A tryptophan on a strand of the acyl-coenzyme A thioesterase THEM4 offers the only aromatic side chain in a site made largely of proline-rich loops. The binder set against it is a helical minibinder of 74 residues. All structures and binding effects described here are computed, and none is measured.

Target sequence: MSPQERGLRTLRAVSDDSAGSSAPARSHDPMCMACGPANPNSLGVSVWFEGERVHGEVRLDERHSGAPGYAHGGAIAAIMDDLLGQVLIPLDRPAVTATITVDFRGPALLGRTLTLEGWCEKIDGRKLHMRGEIRDGDALVAEARALFIHVDVSHWEASGQPLPESWQGWGGEVRDA

Starting binder: SLEEDRRHNRGMLAEVEEIAERMPDLALASFQTMRDYYRRQLRIAEELGAPGSAQAAREQIAKLEAEVAEWERR

The predicted pose of the binder on its target:
Amino acid sequence: MSPQERGLRTLRAVSDDSAGSSAPARSHDPMCMACGPANPNSLGVSVWFEGERVHGEVRLDERHSGAPGYAHGGAIAAIMDDLLGQVLIPLDRPAVTATITVDFRGPALLGRTLTLEGWCEKIDGRKLHMRGEIRDGDALVAEARALFIHVDVSHWEASGQPLPESWQGWGGEVRDA
Amino acid sequence: SLEEDRRHNRGMLAEVEEIAERMPDLALASFQTMRDYYRRQLRIAEELGAPGSAQAAREQIAKLEAEVAEWERR
């Protein structure tokens, strides 16, 4: 079964309203370097949710080269950080990245549609232990483990920039903060 | 829902218009990027069997195609 057929069957199996609707994820930031819809330098990440698990895809090109025909490892790391940040949406928990470790398991080829999967493995108080995988078909390209720390959404007000309207009420208050 | 998507999409268009005013040398590229983003959203919505999301994406693509055409005339 091809990755596209596997993905399509999975998406079709999630149609129950009580399990949540499957739809493409709305953008969290129009200028995000990984998924920003308005950023011409965006890596072009697209994601959708299935419960609390995030799925996605990306196709990199010569602008993202790390070696001839290969994506830059830093681009893969940025994709992974964005993917794991998207998991915060179904968790309804604003958080910041404390640590991300990316293990490169196979070639990340330019021009290939890479598939993404991210989830929260464990929640321990304010600590969110995240996992992610990037595949080219059945081949594992990269995998990650990360620690995210739950924060109040006001955390981002320190920049002096207004927060997006869609962020209001996100996650509620952090009781132990 | 379709109406929540429409509201979100109107906001996204307003933000890219604001970005275009601040960084006009990137305006055409930003609108082209957003058009391509919504083309991907449409394909994904169709694969998911999400007709409301697909319709919202088609509406946004039409608006963005007009914006791209307008900016190309400049």
């Amino acid at each position: 079964m091809s990755p596209q057929e596997r993905g399509l069957r999975t998406l079709r199996a999630v149609s129950d309203d009580s399990a949540g609707s499957s739809a493409p994820a709305r953008s969290h930031d129009p200028m995000c370097m990984a998924c920003g819809p308005a950023n011409p330098n965006s890596l072009g990440v697209s994601v959708w949710f299935e419960g609390e698990r995030v799925h996605g895809e990306v196709r990199l090109d010569e602008r993202h080269s790390g070696a001839p025909g290969y994506a830059h490892g830093g681009a893969i790391a940025a994709i992974m950080d964005d993917l794991l940040g998207q998991v915060l949406i179904p968790l309804d928990r604003p958080a910041v990245t404390a640590t991300i470790t990316v293990d490169f398991r196979g070639p990340a080829l330019l021009g290939r549609t890479l598939t993404l999967e991210g989830w929260c493995e464990k929640i321990d108080g304010r600590k969110l232990h995240m996992r992610g995988e990037i595949r080219d078909g059945d081949a594992l390209v990269a995998e990650a483990r990360a620690l995210f720390i739950h924060v109040d959404v006001s955390h981002w007000e320190a920049s002096g920039q207004p927060l997006p309207e869609s962020w209001q009420g996100w996650g509620g208050e952090v009781r132990d903060a | 829902s379709l109406e929540e998507d429409r509201r979100h999409n109107r906001g996204m268009l307003a933000e890219v218009e604001e970005i275009a005013e601040r960084m006009p040398d990137l305006a055409l590229a930003s609108f082209q990027t957003m058009r391509d983003y919504y083309r991907r959203q449409l394909r994904i919505a169709e694969e998911l069997g999400a007709p409301g999301s697909a319709q919202a994406a088609r509406e946004q693509i039409a608006k963005l195609e007009a914006e791209v055409a307008e900016w190309e005339r400049r």

The binder's first helix runs past target Arg26, Pro30 and Met31. Its second extends from target Pro37 and Pro40 to Pro24 and the tryptophan, Trp48. Each design makes several substitutions in the working design, the best binder so far, and is compared with it.

Design 1 makes D36E, Q41F and K63L. Of the original residues, only Gln41 has a steady contact, a hydrogen bond to the backbone of target Ala25. Computed binding goes down sharply, and no reliable pose emerges. Phenylalanine cannot make that bond, but its share in the result is unknown.

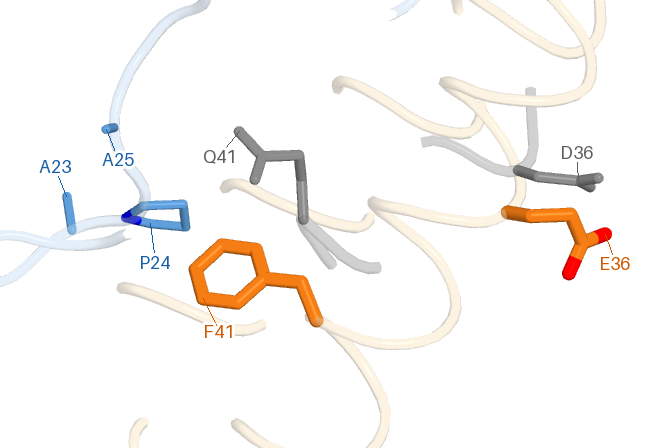
Q41F and D36E overlaid on the earlier pose near target Pro24 and Ala25, with old side chains gray, new ones orange and target residues blue. Dashes in these pictures mark polar contacts in a single prediction; the text follows the consensus of the predictions, so the two can differ.

Design 2 combines D5S, M23H, M34K and Y37L. Asp5 forms a salt bridge with target Arg26, Met34 and Tyr37 rest on target Pro37, and Met23 has no steady partner. The predicted effect is strongly negative, leaving the binder's placement uncertain. Losing the salt bridge and bringing a charge to a nonpolar patch could both contribute.

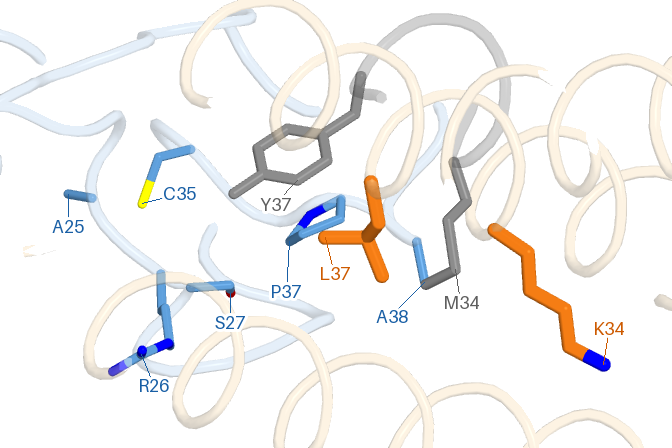
Y37L and M34K overlaid on the earlier pose near target Cys35, Pro37 and Ala38.

In design 3, E15T, A29Y and A45G replace residues that lie against target Pro30, Pro40 and Pro24, respectively. Computed binding goes down. Thr15 keeps its contact, but Tyr29 and Gly45 only graze their prolines. Alanine may fit these spots better than a bulky ring or no side chain at all.

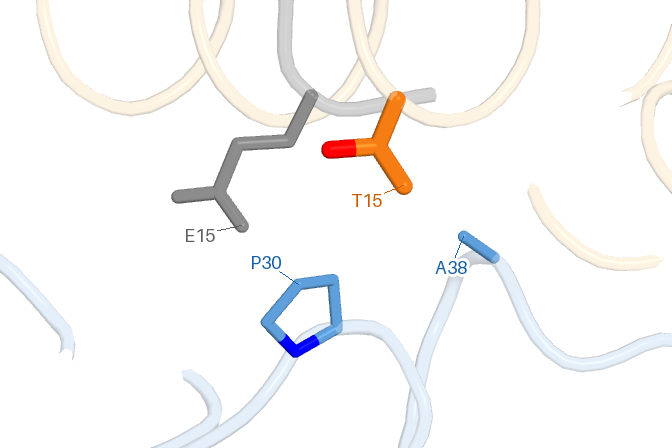
E15T beside target Pro30 and Ala38.

Design 4 introduces H8N, M34L and R40A. His8 leans on target Arg26, Met34 covers target Pro37 and Ala38, and Arg40 touches target Gly44 while hydrogen bonding to target Ser46. The predicted effect is large and negative, with no dependable pose. Shorter side chains may fail to reach these partners.

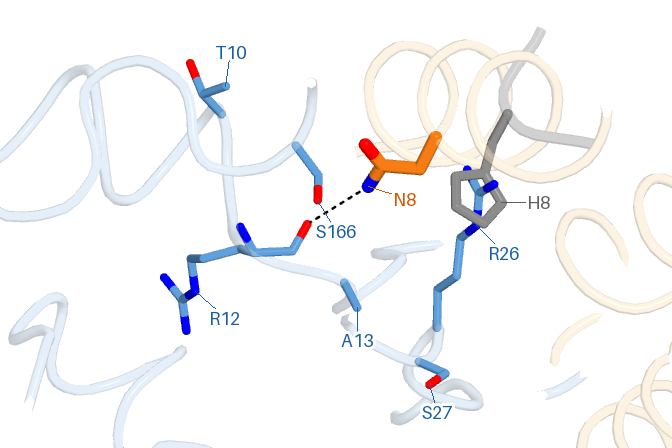
H8N with target Arg12, Arg26 and Ser27.

Design 5 alters Met34 and Arg40 differently, with M34I and R40M, and adds L48F where leucine nestles against target Ser22, Ala23 and Trp48. Computed binding drops steeply and the pose becomes uncertain. Methionine lacks arginine's hydrogen bond donors, and the other replacements may be the wrong shape despite being nonpolar.

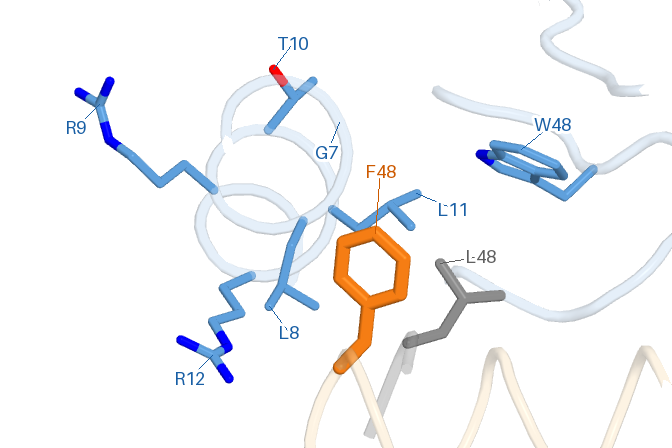
L48F overlaid on the earlier pose, with target Leu8, Leu11 and Trp48.

Design 6 carries A29M, R40Q, R43K and E47W. Ala29 meets target Pro40, Arg40 bonds to target Ser46, Arg43 pairs with target Glu57, and Glu47 has no lasting contact. The predicted effect is strongly negative, and no convincing complex forms. Glutamine and lysine remain polar, but may lack the reach and geometry of arginine.

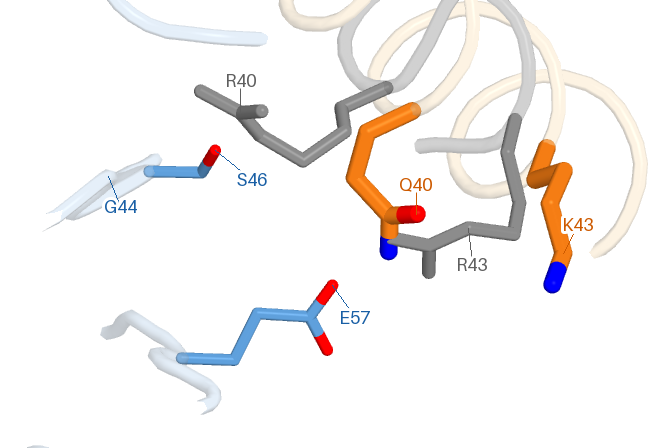
R40Q and R43K overlaid on the earlier pose near target Gly44, Ser46 and Glu57.

Design 7 makes D5T, T33I, L48F and A50S. Asp5 pairs with target Arg26, Thr33 sits on target Asn39 and Pro40, Leu48 meets target Trp48, and Ala50 brushes target Ser22. Computed binding goes far down, without a trustworthy pose. A lost charge pair and added bulk are both plausible causes.

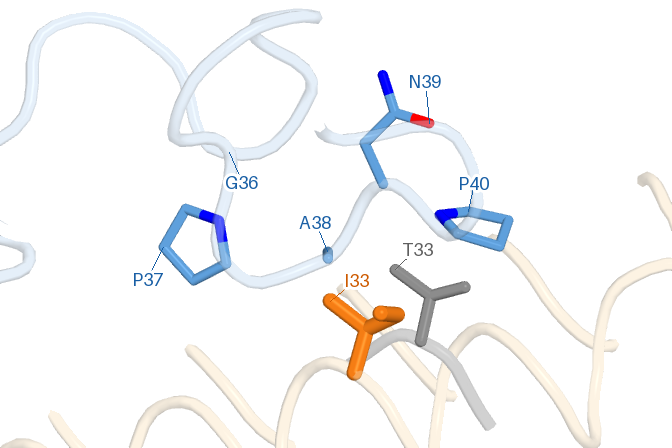
T33I beside target Ala38, Asn39 and Pro40.

Design 8 brings S30M, D36E, Q55E and K63L. Ser30 hydrogen bonds to the backbone of target Ala38, while the other three make no steady contact. Computed binding goes up sharply, and all four substitutions enter the working design. Met30 now lies on target Pro40, and binder Val16 gains contact with target Pro30. Burying the proline ring under a flexible, nonpolar side chain probably outweighs the lost bond, although S30M is not tested alone.

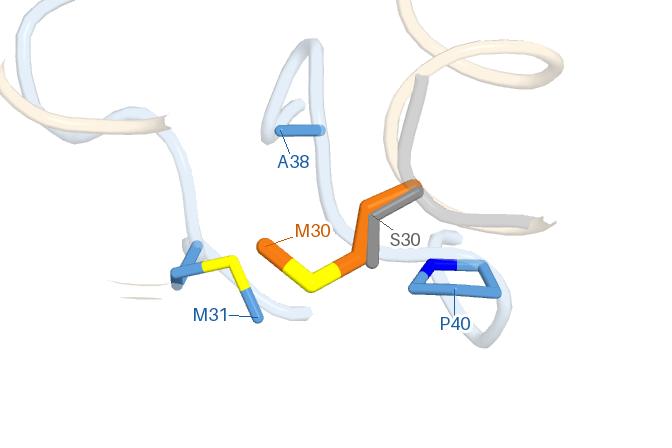
S30M with target Met31, Ala38 and Pro40.

Design 9 applies D5S, Y37Q and L48A to residues that engage target Arg26, Pro37 and Trp48, respectively. The predicted effect is strongly negative. The binder shifts: Gln37 still meets the proline, but Ser5 only skims target Asp16 and Ala48 has no steady partner. Binder Glu4 also loses its salt bridge and Arg40 its hydrogen bond, suggesting that anchors at the ends hold the rest in register.

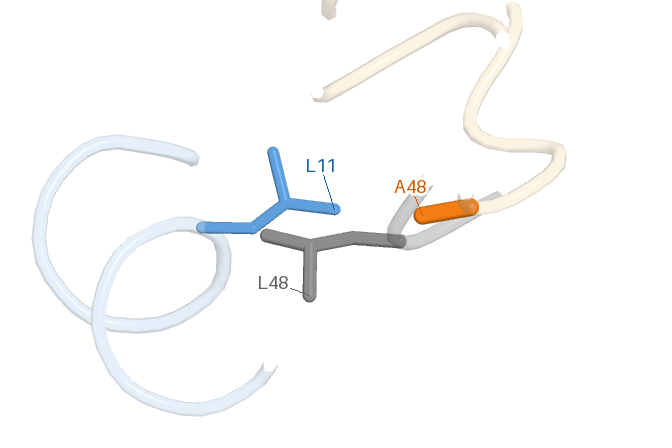
L48A near target Leu11, with the old binder overlaid on the new pose.

Design 10 combines I19E, M34L, Y37E and R40F. Ile19 touches target Met31, Met34 and Tyr37 flank target Pro37, and Arg40 bonds to target Ser46. Computed binding falls a long way, and no pose is well supported. Carboxylates are costly to bury against methionine and proline, which may be part of the reason.

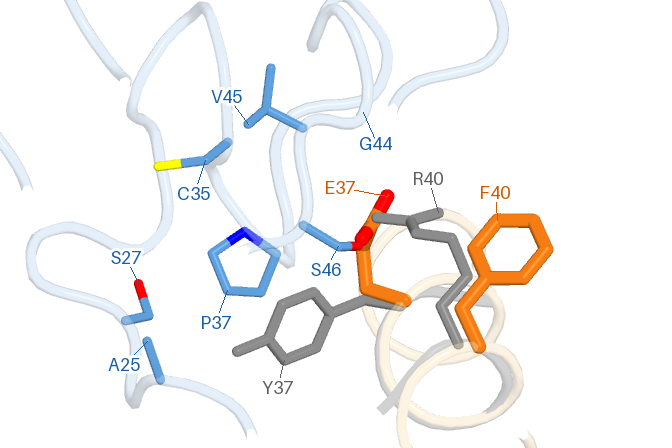
Y37E and R40F overlaid on the earlier pose near target Pro37, Gly44 and Ser46.

In design 11, the substitutions are E15T, I19T, Q41R and A50S. The outgoing residues contact target Pro30, Met31, the Ala25 backbone and Ala23, in that order. The predicted effect is large and negative, with the placement unresolved. Added polarity may suit these mostly nonpolar partners poorly.

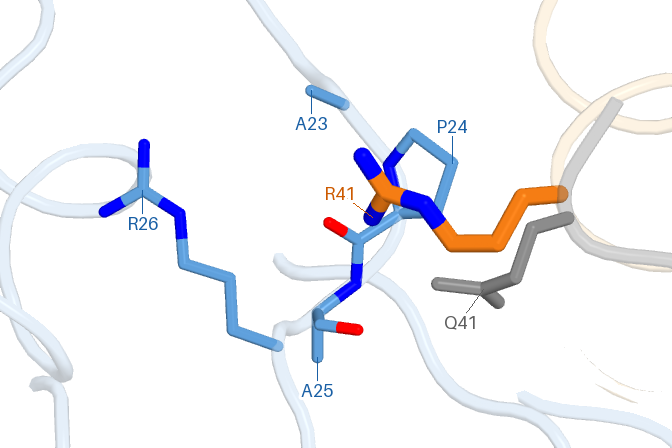
Q41R overlaid on the earlier pose near target Pro24, Ala25 and Arg26.

Design 12 makes E15P, Y37L, I44V and A45V. Glu15 and Tyr37 lie on target Pro30 and Pro37, while Ile44 and Ala45 share target Pro24, with Ile44 also reaching Trp48. Computed binding goes down steeply, and no credible pose remains. Proline disrupts helices and valine is a poor helix former, so the binder's own structure may suffer.

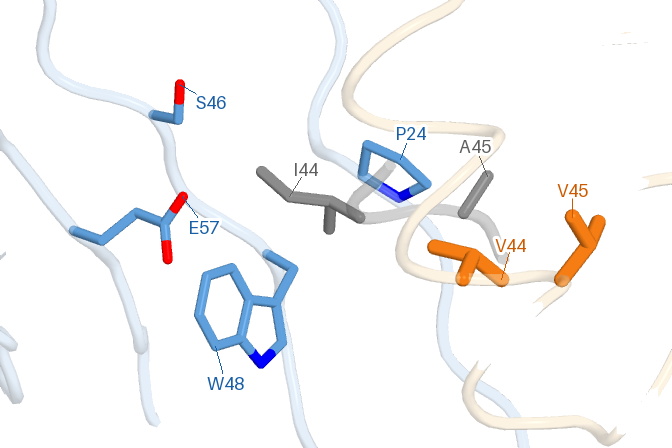
I44V and A45V overlaid on the earlier pose near target Pro24 and Trp48.

Design 13 introduces T33V, R43Q and I44M. Thr33 spans target Ala38 to Pro40, Arg43 pairs with target Glu57, and Ile44 bridges target Pro24 and Trp48. The predicted effect is strongly negative, and the binder finds no clear position. Modest as they look, these changes remove a hydroxyl, a charge and a branched shape, any of which could matter.

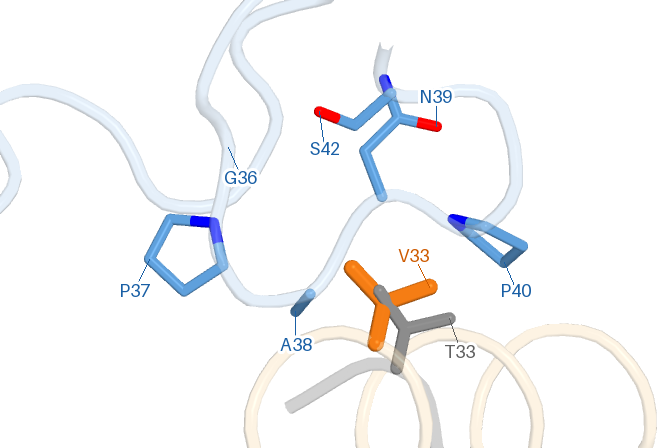
T33V overlaid on the earlier pose near target Ala38, Asn39 and Pro40.

Design 14 carries D5N, R43A and L48M, replacing the partners of target Arg26, Glu57 and Trp48. Computed binding goes down. In a shifted pose, Asn5 only brushes the arginine, and Ala43 and Met48 hold no steady contact. Binder Arg40 and Gln41 lose their hydrogen bonds, and Ile44 leaves the tryptophan. As in design 9, weakened anchors seem to let the binder slide.

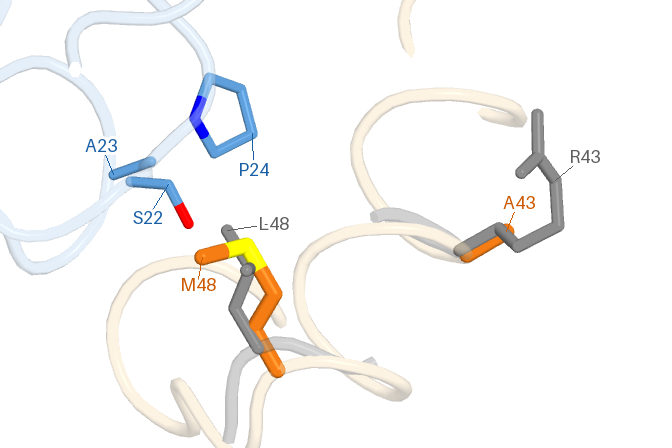
L48M and R43A with target Ser22, Ala23 and Pro24, the old binder overlaid on the new pose.

Design 15 makes E4Y, R40I and S53G. Glu4 forms a salt bridge with target Arg26, Arg40 bonds to target Ser46, and Ser53 lightly touches target Ala23 and Pro24. The predicted effect is strongly negative. Tyr4 rests on the arginine, Ile40 hardly reaches the serine, and Gly53 has no partner. Binder Tyr37 gains a hydrogen bond to the target Ala25 backbone, but this apparently cannot offset the polar contacts lost.

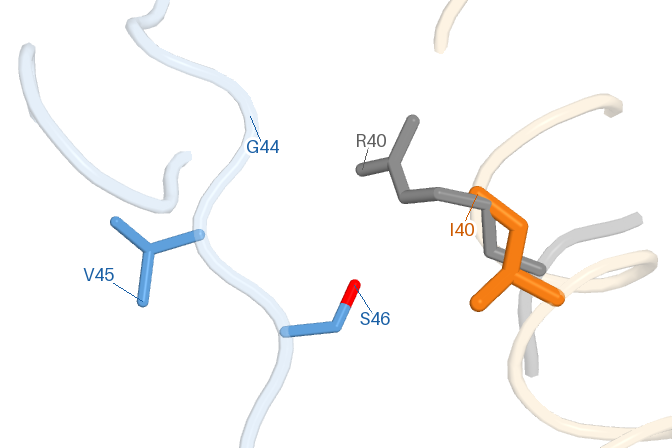
R40I beside target Gly44, Val45 and Ser46.

Design 16 groups T33E, M34A and Y37L, whose original residues together cover target Pro37 to Pro40. Computed binding goes far down, with no reliable pose. The likely cost is reduced nonpolar cover for this loop, together with a charge placed against it.

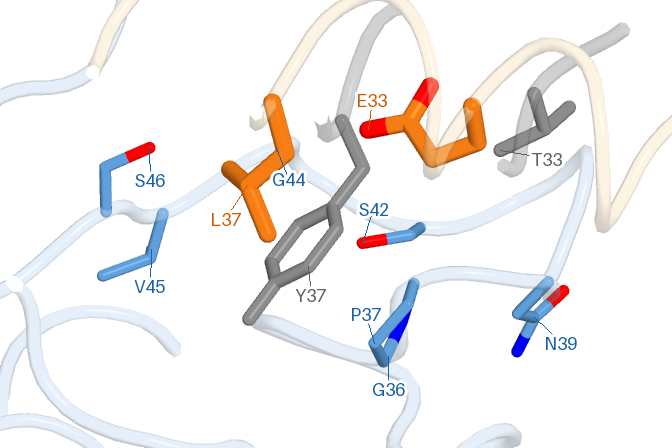
T33E and Y37L overlaid on the earlier pose near target Pro37 and Asn39.

Design 17 combines M23R, Q41F and Q60T. Gln41 hydrogen bonds to the target Ala25 backbone, while Met23 and Gln60 have no steady contact. Computed binding goes up, and all three are kept. Phe41 settles on target Pro24, a favorable kind of pairing between aromatic and proline rings. Binder His8 gains a hydrogen bond to the target Ser27 backbone, and Met30 extends to target Met31 and Ala38. Q41F is the natural candidate for the gain, but it also appeared in design 1, so its value may depend on accompanying residues such as Met30.

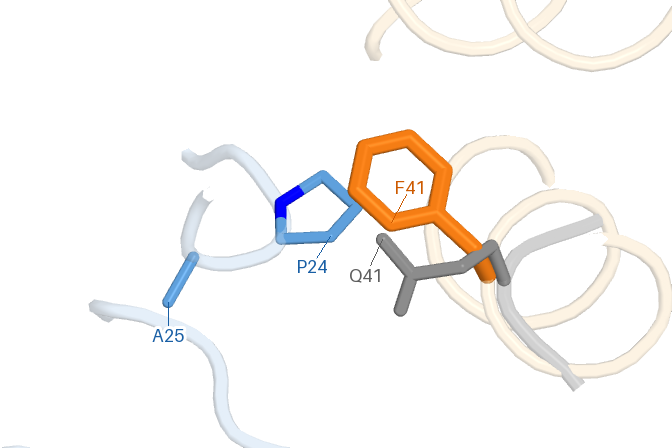
Q41F beside target Pro24 and Ala25.

Design 17 is the best overall, with a confidently modelled interface and predicted binding far above the start. It carries M23R, S30M, D36E, Q41F, Q55E, Q60T and K63L.

Final binder: SLEEDRRHNRGMLAEVEEIAERRPDLALAMFQTMREYYRRFLRIAEELGAPGSAEAARETIALLEAEVAEWERR

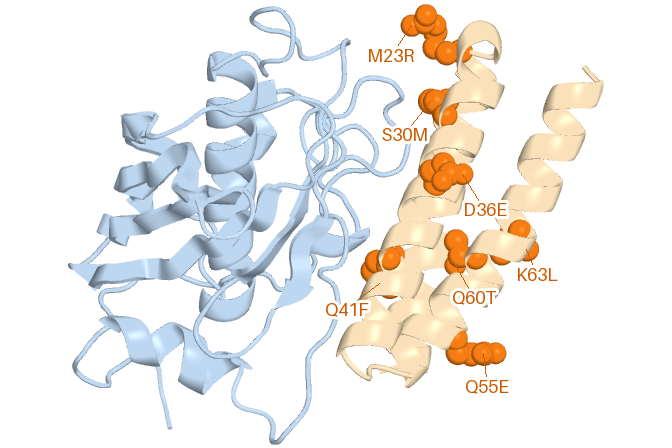
The final complex, with the target pale blue, the binder pale orange and the side chains changed from the start as orange spheres.

The predictions favor a binder that covers this target's prolines with well-fitted, largely nonpolar side chains. Binder Met30 and Thr33 lie over target Ala38 and Pro40, and binder Met34 and Tyr37 over target Pro37. Binder Phe41, Ile44 and Leu48 surround target Pro24, with the latter two reaching Trp48. Small alanines suit binder positions 29 and 45, while Met12, Val16 and Ile19 cover target Pro30 and Met31.

They also favor polar anchors around this core: acidic residues at binder positions 4 and 5 for target Arg26, and arginines at 40 and 43 for target Ser46 and Glu57. Designs that remove these anchors, put charge against the nonpolar loops, or reshape binder positions 33, 34, 37, 44 or 48 all fare worse in the models. Because substitutions always come in groups, these preferences describe a pattern and do not establish the effect of any single residue.